# Nanobody mutations against a BrnT family toxin

The target is a BrnT family toxin from Archaeoglobaceae.

Target sequence: MHYWEEIELIYDDETLNHIVKHNVTIEEVIHVLKHSKKIATKLKEDCYAIIGEYYGRCLALILTREKGNRFILRTARDCNEREKRRYRGKYRK

Starting nanobody, numbered sequentially along the chain: EVQLLESGGGLVQPGGSLRLSCAASGRGSSVRIMGWFRQAPGKGREFVATINRNDDSTYYGDSVKGRFTISRDNSKNTAYLQMNSLRAEDTAVYYCAASTRYIVGRPVSEDLYYWGQGTQVTVSS

Predicted starting complex, target first:
């Protein structure tokens, strides 16, 4: 079990350049992790998708667990329609 | 690659102050986080302080919070540790450490890839 607001988040310049292509900032990613209600899905061993919101913007984050509570940010993008419906179904009625 | 060189260590009386410097050379402009760990005789490495390059956010170990201040000068790829109100238990070898990755949260030693050779700080009456 992970308390996503308490994780150690690791990223590099390659990740920053990647999320800029999706018009996502690291501030938005950190907000989702620290302050948003979230849906977490385990995609495979040590790989998680986190769906959350930044002031109404639905974001999907991909993290890989390095060890313990240390997670590497792999990418972040806008939610697709299925992800939006899943998030809204759980938290926004 | 990145090489780290610490300076500013020495002998000081309890209650005194020292300022450590750590200069990053080689590909020092690629460093994104810098900081210090320390190791007293017979003990493991203890986290002291780190600073992130992109927003100057800082983290401190509980034993030094309020007494030590970390800062940096990006034009020189250098970090500084101002150590005030020094105590005998601050006696240790202080190692500068750095990473080319950004870290949100309190780093552990395994997060930092580059290490200096250390500088001795001795607090003795």
């Amino acid at each position: 079990m992970h308390y996503w607001e308490e994780i150690e988040l690791i990223y590099d310049d390659e990740t920053l350049n990647h999320i800029v292509k999706h018009n996502v900032t690291i501030e938005e990613v950190i907000h989702v992790l620290k302050h948003s209600k979230k849906i977490a899905t385990k995609l495979k061993e040590d790989c998680y998708a986190i769906i959350g919101e930044y002031y109404g913007r639905c974001l999907a984050l991909i993290l890989t667990r390095e060890k313990g509570n240390r997670f590497i940010l792999r990418t972040a993008r806008d939610c697709n329609e299925r992800e939006k419906r899943r998030y809204r179904g759980k938290y926004r009625k | 690659e990145v090489q780290l060189l610490e300076s500013g260590g020495g002998l000081v009386q309890p209650g005194g102050s020292l300022r450590l410097s750590c200069a990053a050379s080689g590909r020092g402009s690629s460093v994104r986080i810098m900081g210090w760990f320390r190791q007293a005789p017979g003990k493991g490495r203890e986290f002291v302080a780190t600073i992130n390059r992109n927003d100057d956010s800082t983290y401190y170990g509980d034993s030094v919070k309020g007494r030590f201040t970390i800062s940096r000068d990006n034009s020189k790829n250098t970090a500084y540790l101002q150590m005030n109100s020094l105590r005998a238990e601050d006696t240790a070898v202080y190692y500068c450490a750095a990473s080319t990755r950004y870290i949100v949260g309190r780093p552990v030693s395994e997060d930092l890839y580059y290490w200096g050779q250390g500088t001795q700080v001795t607090v003795s009456s």

All structures and outcomes here come from computation, not from experiment.

1. The first mutant has asparagine in place of Arg106, a residue of the binder's CDR3 loop that grazes target Glu8. Its predicted binding is about equal to that of the starting design, which remains the running best. Asn106 holds no steady contact, while binder Arg32 and Val104 gain packing against target Asp13 and Leu9. The charge at 106 appears dispensable.

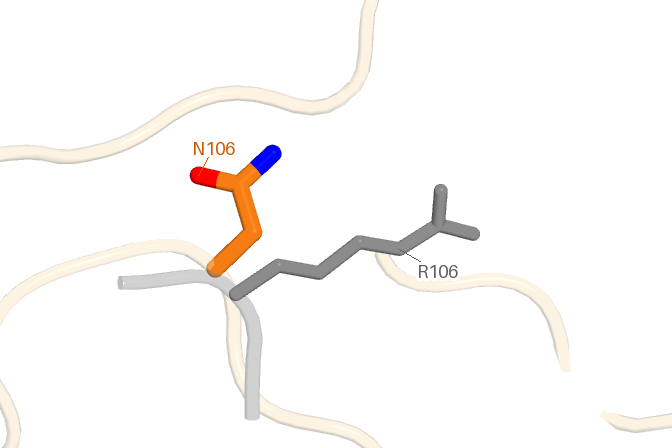
Asparagine in place of Arg106, with the old side chain gray and the new one orange; target residues, blue in close-ups, are too distant to appear. In every panel, a dashed line is a polar contact in that particular model; a bond that most other predictions lack is treated as absent in the text.

2. Methionine goes in place of Leu112, a CDR3 residue with no lasting target contact. This binder is predicted to engage the target about as tightly as the running best, and the mutation is dropped. Methionine also stays off the target, which probably explains the tie.

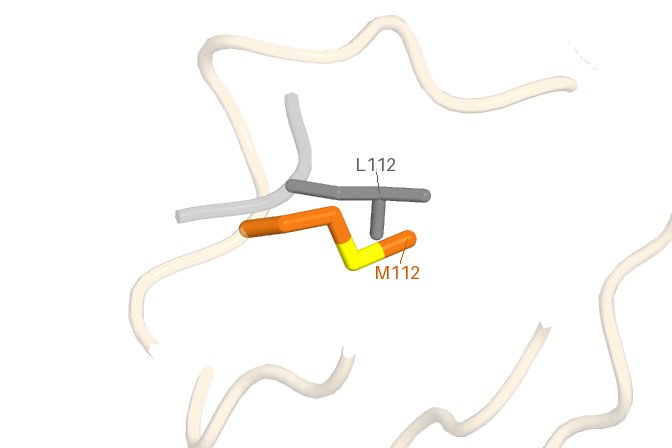
Methionine in place of Leu112, with no target residue near enough to draw.

3. This mutant has asparagine in place of Arg32 in CDR1 and serine in place of Tyr102 in CDR3. Arg32 forms a salt bridge with target Asp13. Tyr102 lies against target Tyr11, Asp12, Asp13 and Leu16, hydrogen-bonds to Asp13 and pairs its backbone with that of Tyr11. Modelled binding is weaker than for the running best. No reliable pose emerges; losing the charge, the ring or both could be responsible.

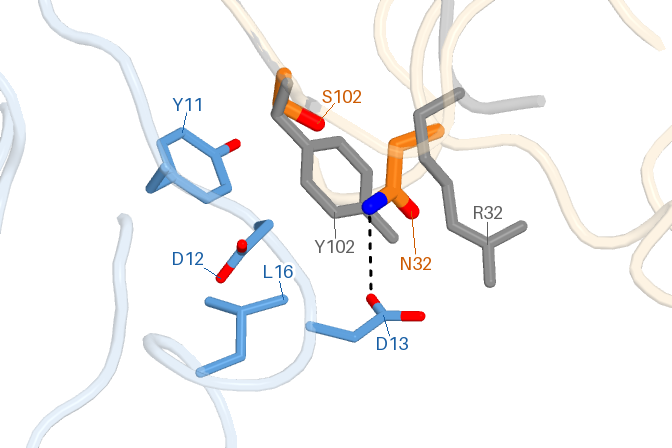
Serine in place of Tyr102 and asparagine in place of Arg32, with target Tyr11, Asp12, Asp13 and Leu16.

4. Asparagine in place of Arg106 returns, with leucine in place of Val108; the old residues only brush target Glu8 and Arg70, respectively. The computed outcome is a wash, and the running best stands. Neither new residue makes a steady contact. Binder Glu110 gains a salt bridge with target Arg70, and the first mutant's extra packing recurs, without evident benefit.

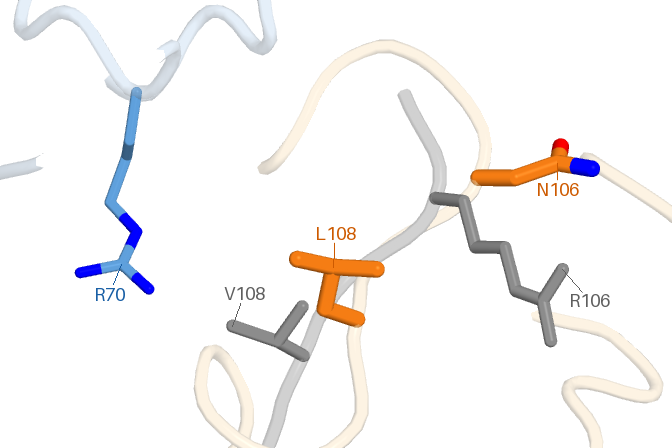
Leucine in place of Val108 and asparagine in place of Arg106, with target Arg70.

5. Glycine goes in place of Thr100 and proline in place of Ser109, two CDR3 residues without steady target contacts. The mutant is predicted to bind better and becomes the running best. Neither new residue engages the target, but binder Val104 now packs against target Leu9. Glycine permits unusual backbone angles and proline restricts them, so either might favor the loop's bound shape.

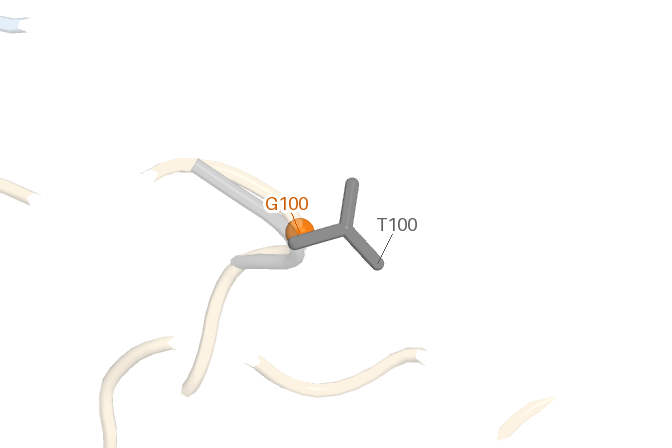
Glycine in place of Thr100, with no target residue within drawing range.

6. This mutant has tyrosine in place of Arg32, which packs and pairs its charge with target Asp13, and aspartate in place of Glu110, which skims target Arg70. In simulation it binds far less favorably than the running best. Its placement on the target is uncertain. The likelier cause is that tyrosine cannot form the salt bridge, though this pair does not separate the mutations.

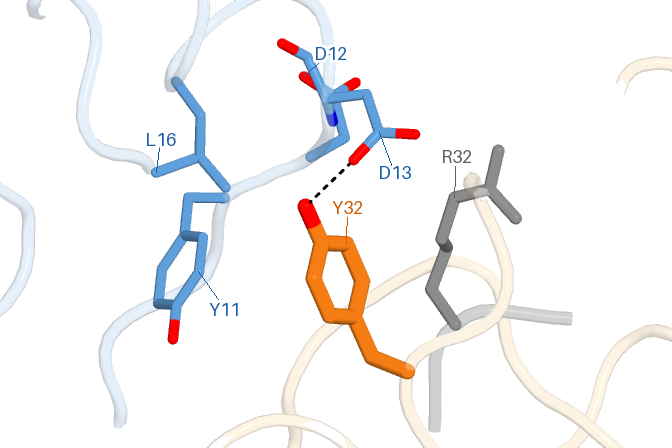
Tyrosine in place of Arg32, with target Tyr11, Asp12, Asp13 and Leu16.

7. Methionine goes in place of Arg32, the partner of target Asp13, and arginine in place of Val104, which shares a backbone hydrogen bond with target Leu9 and packs against Leu9 and Ile30. Predicted binding is far worse than that of the running best. There is no dependable pose, but both removing a salt bridge and bringing a charge to a hydrophobic patch are plausible costs.

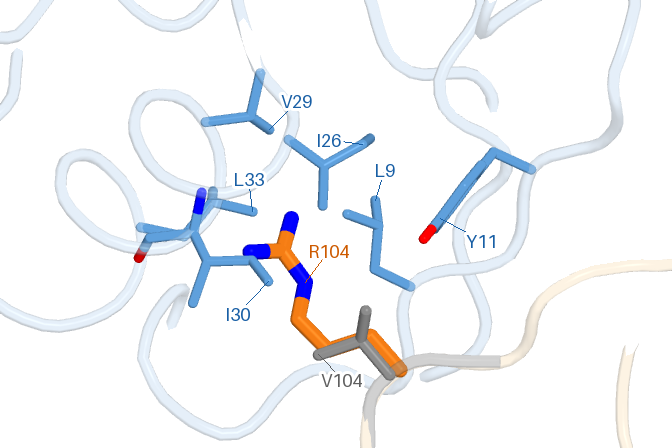
Arginine in place of Val104, laid onto the earlier design's pose, with target residues including Leu9, Tyr11 and Ile30.

8. Threonine goes in place of Ile33, a CDR1 residue with no stable target contact. This binder is expected to engage the target more tightly than the running best, and it takes over. Thr33 makes no steady contact either, so the contacts do not explain the gain. An effect on how CDR1 presents neighboring Arg32 is one possibility.

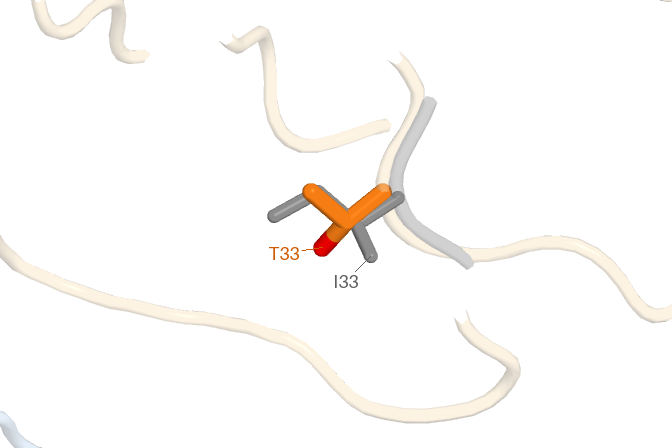
Threonine in place of Ile33, with no target residue close enough to show.

9. The sole mutation is glutamine in place of Arg32, which rests against target Asp13 in a salt bridge. The mutant is modelled to engage far less strongly than the running best. It yields no trustworthy pose. Glutamine is long and polar but neutral, which suggests that hydrogen bonding alone cannot replace arginine's charged group.

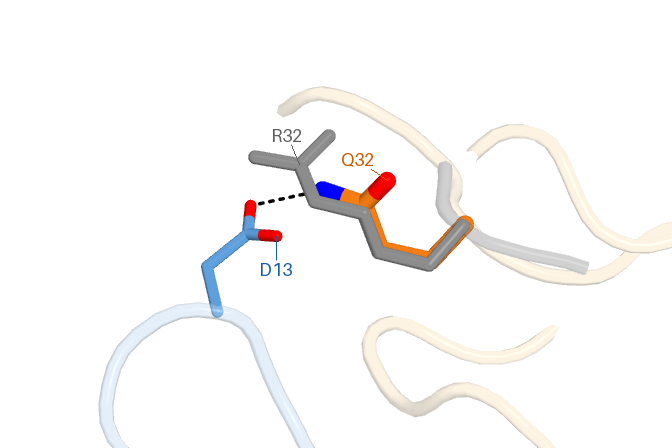
Glutamine in place of Arg32, with target Asp13.

10. Threonine goes in place of Tyr102, which covers target Tyr11, Asp12, Asp13 and Leu16. Against the running best, the predicted outcome is a large loss. Thr102 keeps only the backbone bond and packing with target Tyr11, and binder Asn54 loses its hydrogen bond to that residue. Threonine's hydroxyl apparently sits on too short a side chain to reach target Asp13.

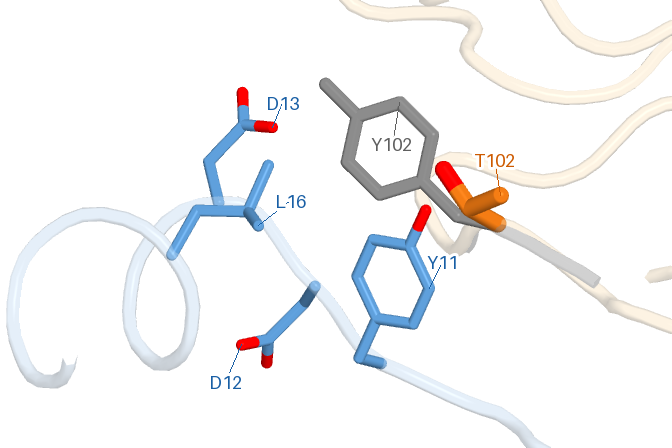
Threonine in place of Tyr102, with target Tyr11, Asp12, Asp13 and Leu16.

11. This mutant combines threonine in place of Ser99, which has no steady target contact, with asparagine in place of Arg106, which grazes target Glu8. It is predicted to bind better, and both mutations are carried forward. The contacts are essentially unchanged and offer no explanation. The earlier ties with Asn106 hint at Thr99, but the background has since changed, so neither can be credited alone.

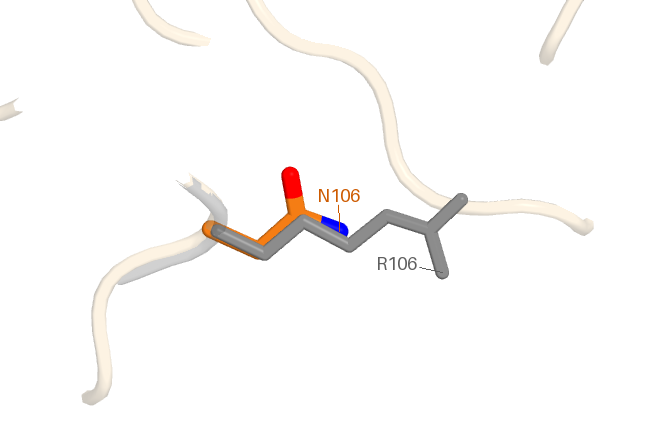
Asparagine in place of Arg106, with no target residue near enough to draw.

12. Asparagine goes in place of Arg101, which packs against target Ile10 and forms a salt bridge with Glu66, and leucine in place of Val104, which sits on target Leu9 and Ile30. Simulated binding is far less favorable than for the running best. Asn101 keeps the packing but loses the salt bridge. Leu104 retains valine's contacts and adds target Tyr11, while binder Val108 settles against target Arg70. The missing charge pair is the likelier cause, though neither mutation is tested alone.

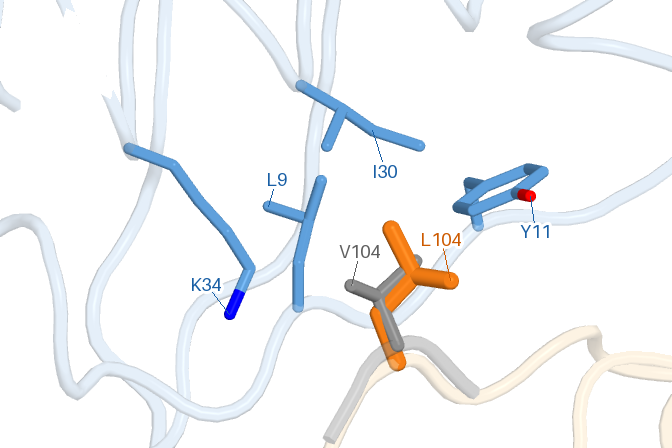
Leucine in place of Val104, with target Leu9, Tyr11, Ile30 and Lys34.

13. This mutant has histidine in place of Arg32, the salt-bridge partner of target Asp13, and leucine in place of Ile103, which leans on target Glu8. Its computed binding is far worse than that of the running best. The pose is unresolved. Histidine, shorter and mostly neutral, probably substitutes poorly for arginine, and leucine's share is unknown.

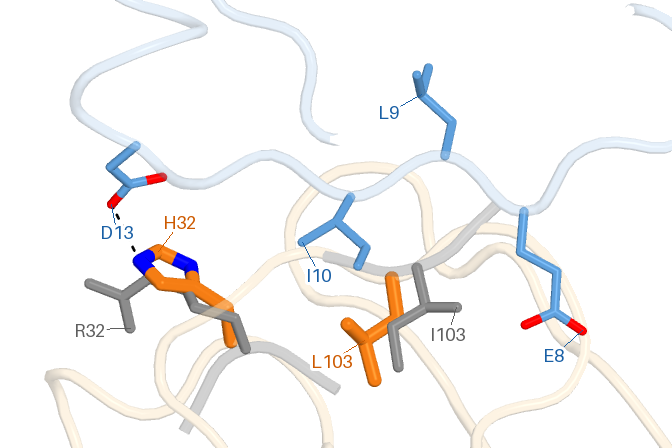
Leucine in place of Ile103 and histidine in place of Arg32, with target Glu8, Leu9, Ile10 and Asp13.

14. Tyrosine in place of Arg32 now comes alone, at the position that pairs with target Asp13. This binder is predicted to engage far less tightly than the running best. No convincing pose is found. Tyrosine is thus enough for a large loss without the mutation at 110, presumably because a neutral ring cannot supply the salt bridge.

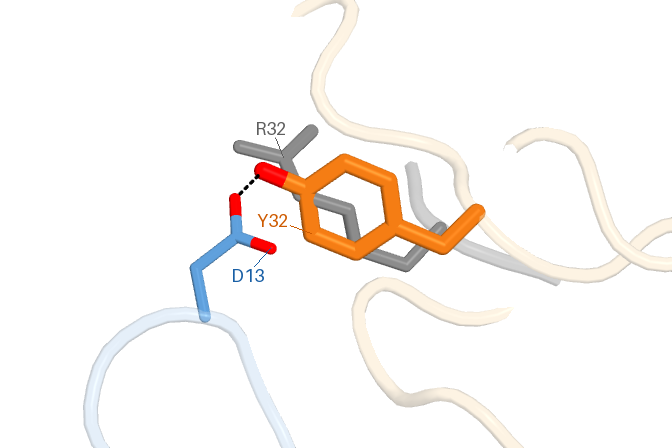
Tyrosine in place of Arg32, with target Asp13.

15. Arginine goes in place of Ile103, which packs against target Glu8. The mutant is modelled to engage far less strongly than the running best. Arg103 packs against target Glu8 and Ile10 and forms a salt bridge with Glu8, but also approaches target Arg70. Repulsion there, or the loss of a β-branched residue suited to strand pairing, may outweigh the new contacts.

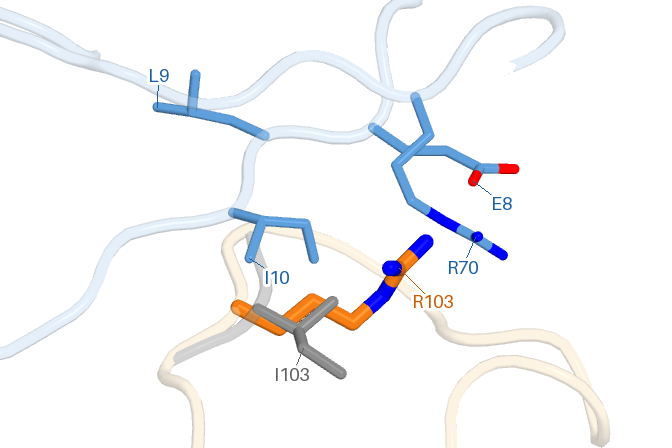
Arginine in place of Ile103, with target Glu8, Leu9, Ile10 and Arg70.

16. Proline goes in place of Asn106, which lightly touches target Glu8. The predicted outcome is a wash, so the running best keeps asparagine. Pro106 makes the same glancing contact, and binder Ile103 loses its packing against target Glu8. That packing seems to matter little, and position 106 appears tolerant.

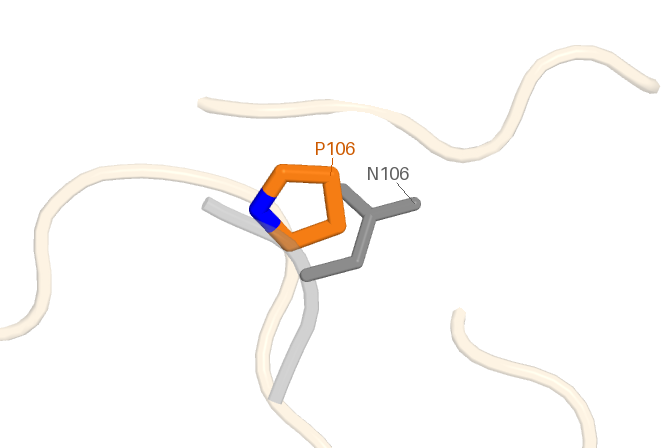
Proline in place of Asn106, with no target residue within drawing range.

17. Isoleucine goes in place of Tyr102, which spans target Tyr11, Asp12, Asp13 and Leu16. The mutant is expected to bind far worse than the running best. Like threonine, isoleucine keeps only the backbone bond and packing with target Tyr11; binder Asp111 also comes near the like charge of target Glu66. Hydrophobicity alone does not appear to replace tyrosine's reach and hydrogen bond.

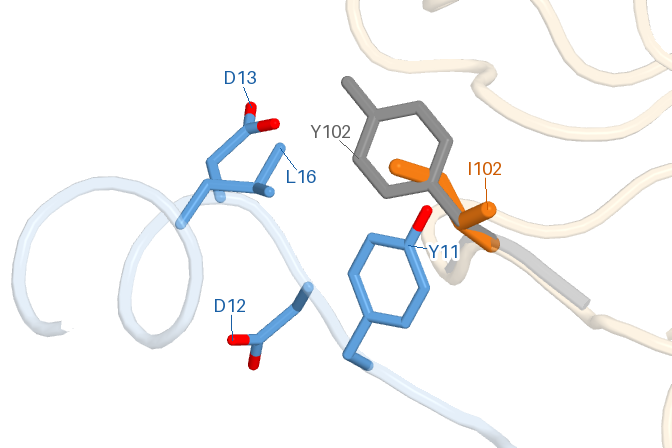
Isoleucine in place of Tyr102, with target Tyr11, Asp12, Asp13 and Leu16.

18. This mutant has leucine in place of Asn54, a CDR2 residue hydrogen-bonded to target Tyr11, and tyrosine in place of Val104, which contacts target Leu9 and Ile30. In simulation it binds about as favorably as the running best, which stays. Leu54 trades the hydrogen bond for packing against target Leu16, and Tyr104 preserves valine's contacts. Binder Val108 meets target Arg70, and binder Asp111 nears target Glu66. Both mutations may be tolerated, or their effects may cancel.

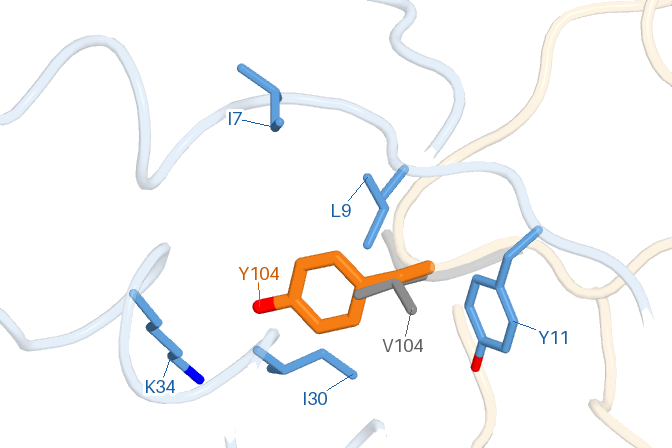
Tyrosine in place of Val104, with target Ile7, Leu9, Tyr11, Ile30 and Lys34.

19. Isoleucine in place of Tyr102, which lies across target Tyr11 to Asp13 and Leu16, comes with alanine in place of Val108, which brushes target Arg70. Predicted binding is far worse than that of the running best. The binder cannot be placed reliably. Ile102 alone already brings a large loss, so the missing tyrosine is probably explanation enough.

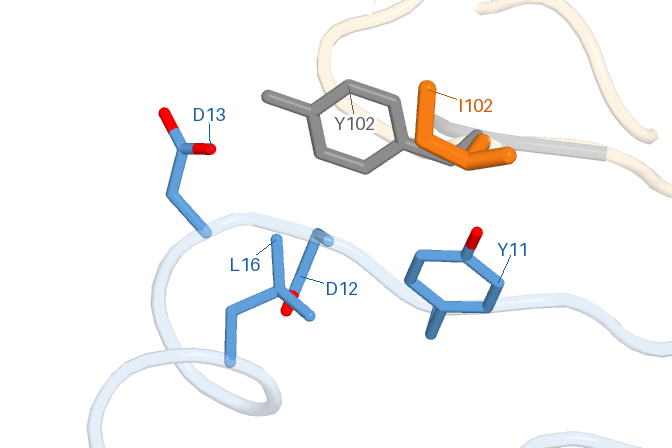
Isoleucine in place of Tyr102, with target Tyr11, Asp12, Asp13 and Leu16.

The best design overall is mutant 11, predicted to bind far better than the start and with a confidently modelled interface. It carries threonine in place of Ile33 and of Ser99, glycine in place of Thr100, asparagine in place of Arg106 and proline in place of Ser109.

Final sequence: EVQLLESGGGLVQPGGSLRLSCAASGRGSSVRTMGWFRQAPGKGREFVATINRNDDSTYYGDSVKGRFTISRDNSKNTAYLQMNSLRAEDTAVYYCAATGRYIVGNPVPEDLYYWGQGTQVTVSS

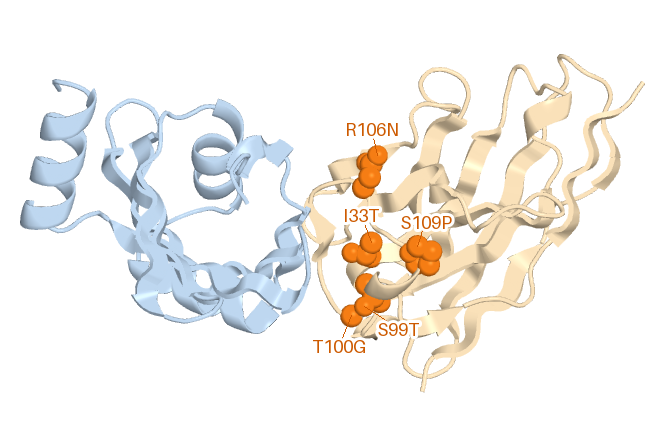
The final complex, with the target pale blue, the binder pale orange and the side chains that differ from the start as orange spheres.

The predictions favor a binder whose CDR3 pairs with the target's strand, through backbone hydrogen bonds from Tyr102 to target Tyr11 and from Val104 to target Leu9. The clearest side-chain preferences center on target Asp13: arginine at binder position 32 for the salt bridge, and tyrosine at 102 for a hydrogen bond and packing that extends to target Leu16. Arginine at 101, opposite target Glu66, is probably also worth keeping. Binder Asn54 bonds to target Tyr11 but may be replaceable, and binder Asp111, never varied, pairs with target Arg70 despite lying near target Glu8.

Position 104 appears to suit a hydrophobic side chain against target Leu9 and Ile30, with room for a ring, although it is only ever changed alongside another residue. The predictions argue against neutral replacements at 32, smaller non-aromatic residues at 102, and arginine in place of Ile103. All the predicted gains come from positions with little or no target contact, so the favored course is to preserve the contacting residues and vary the loop positions around them.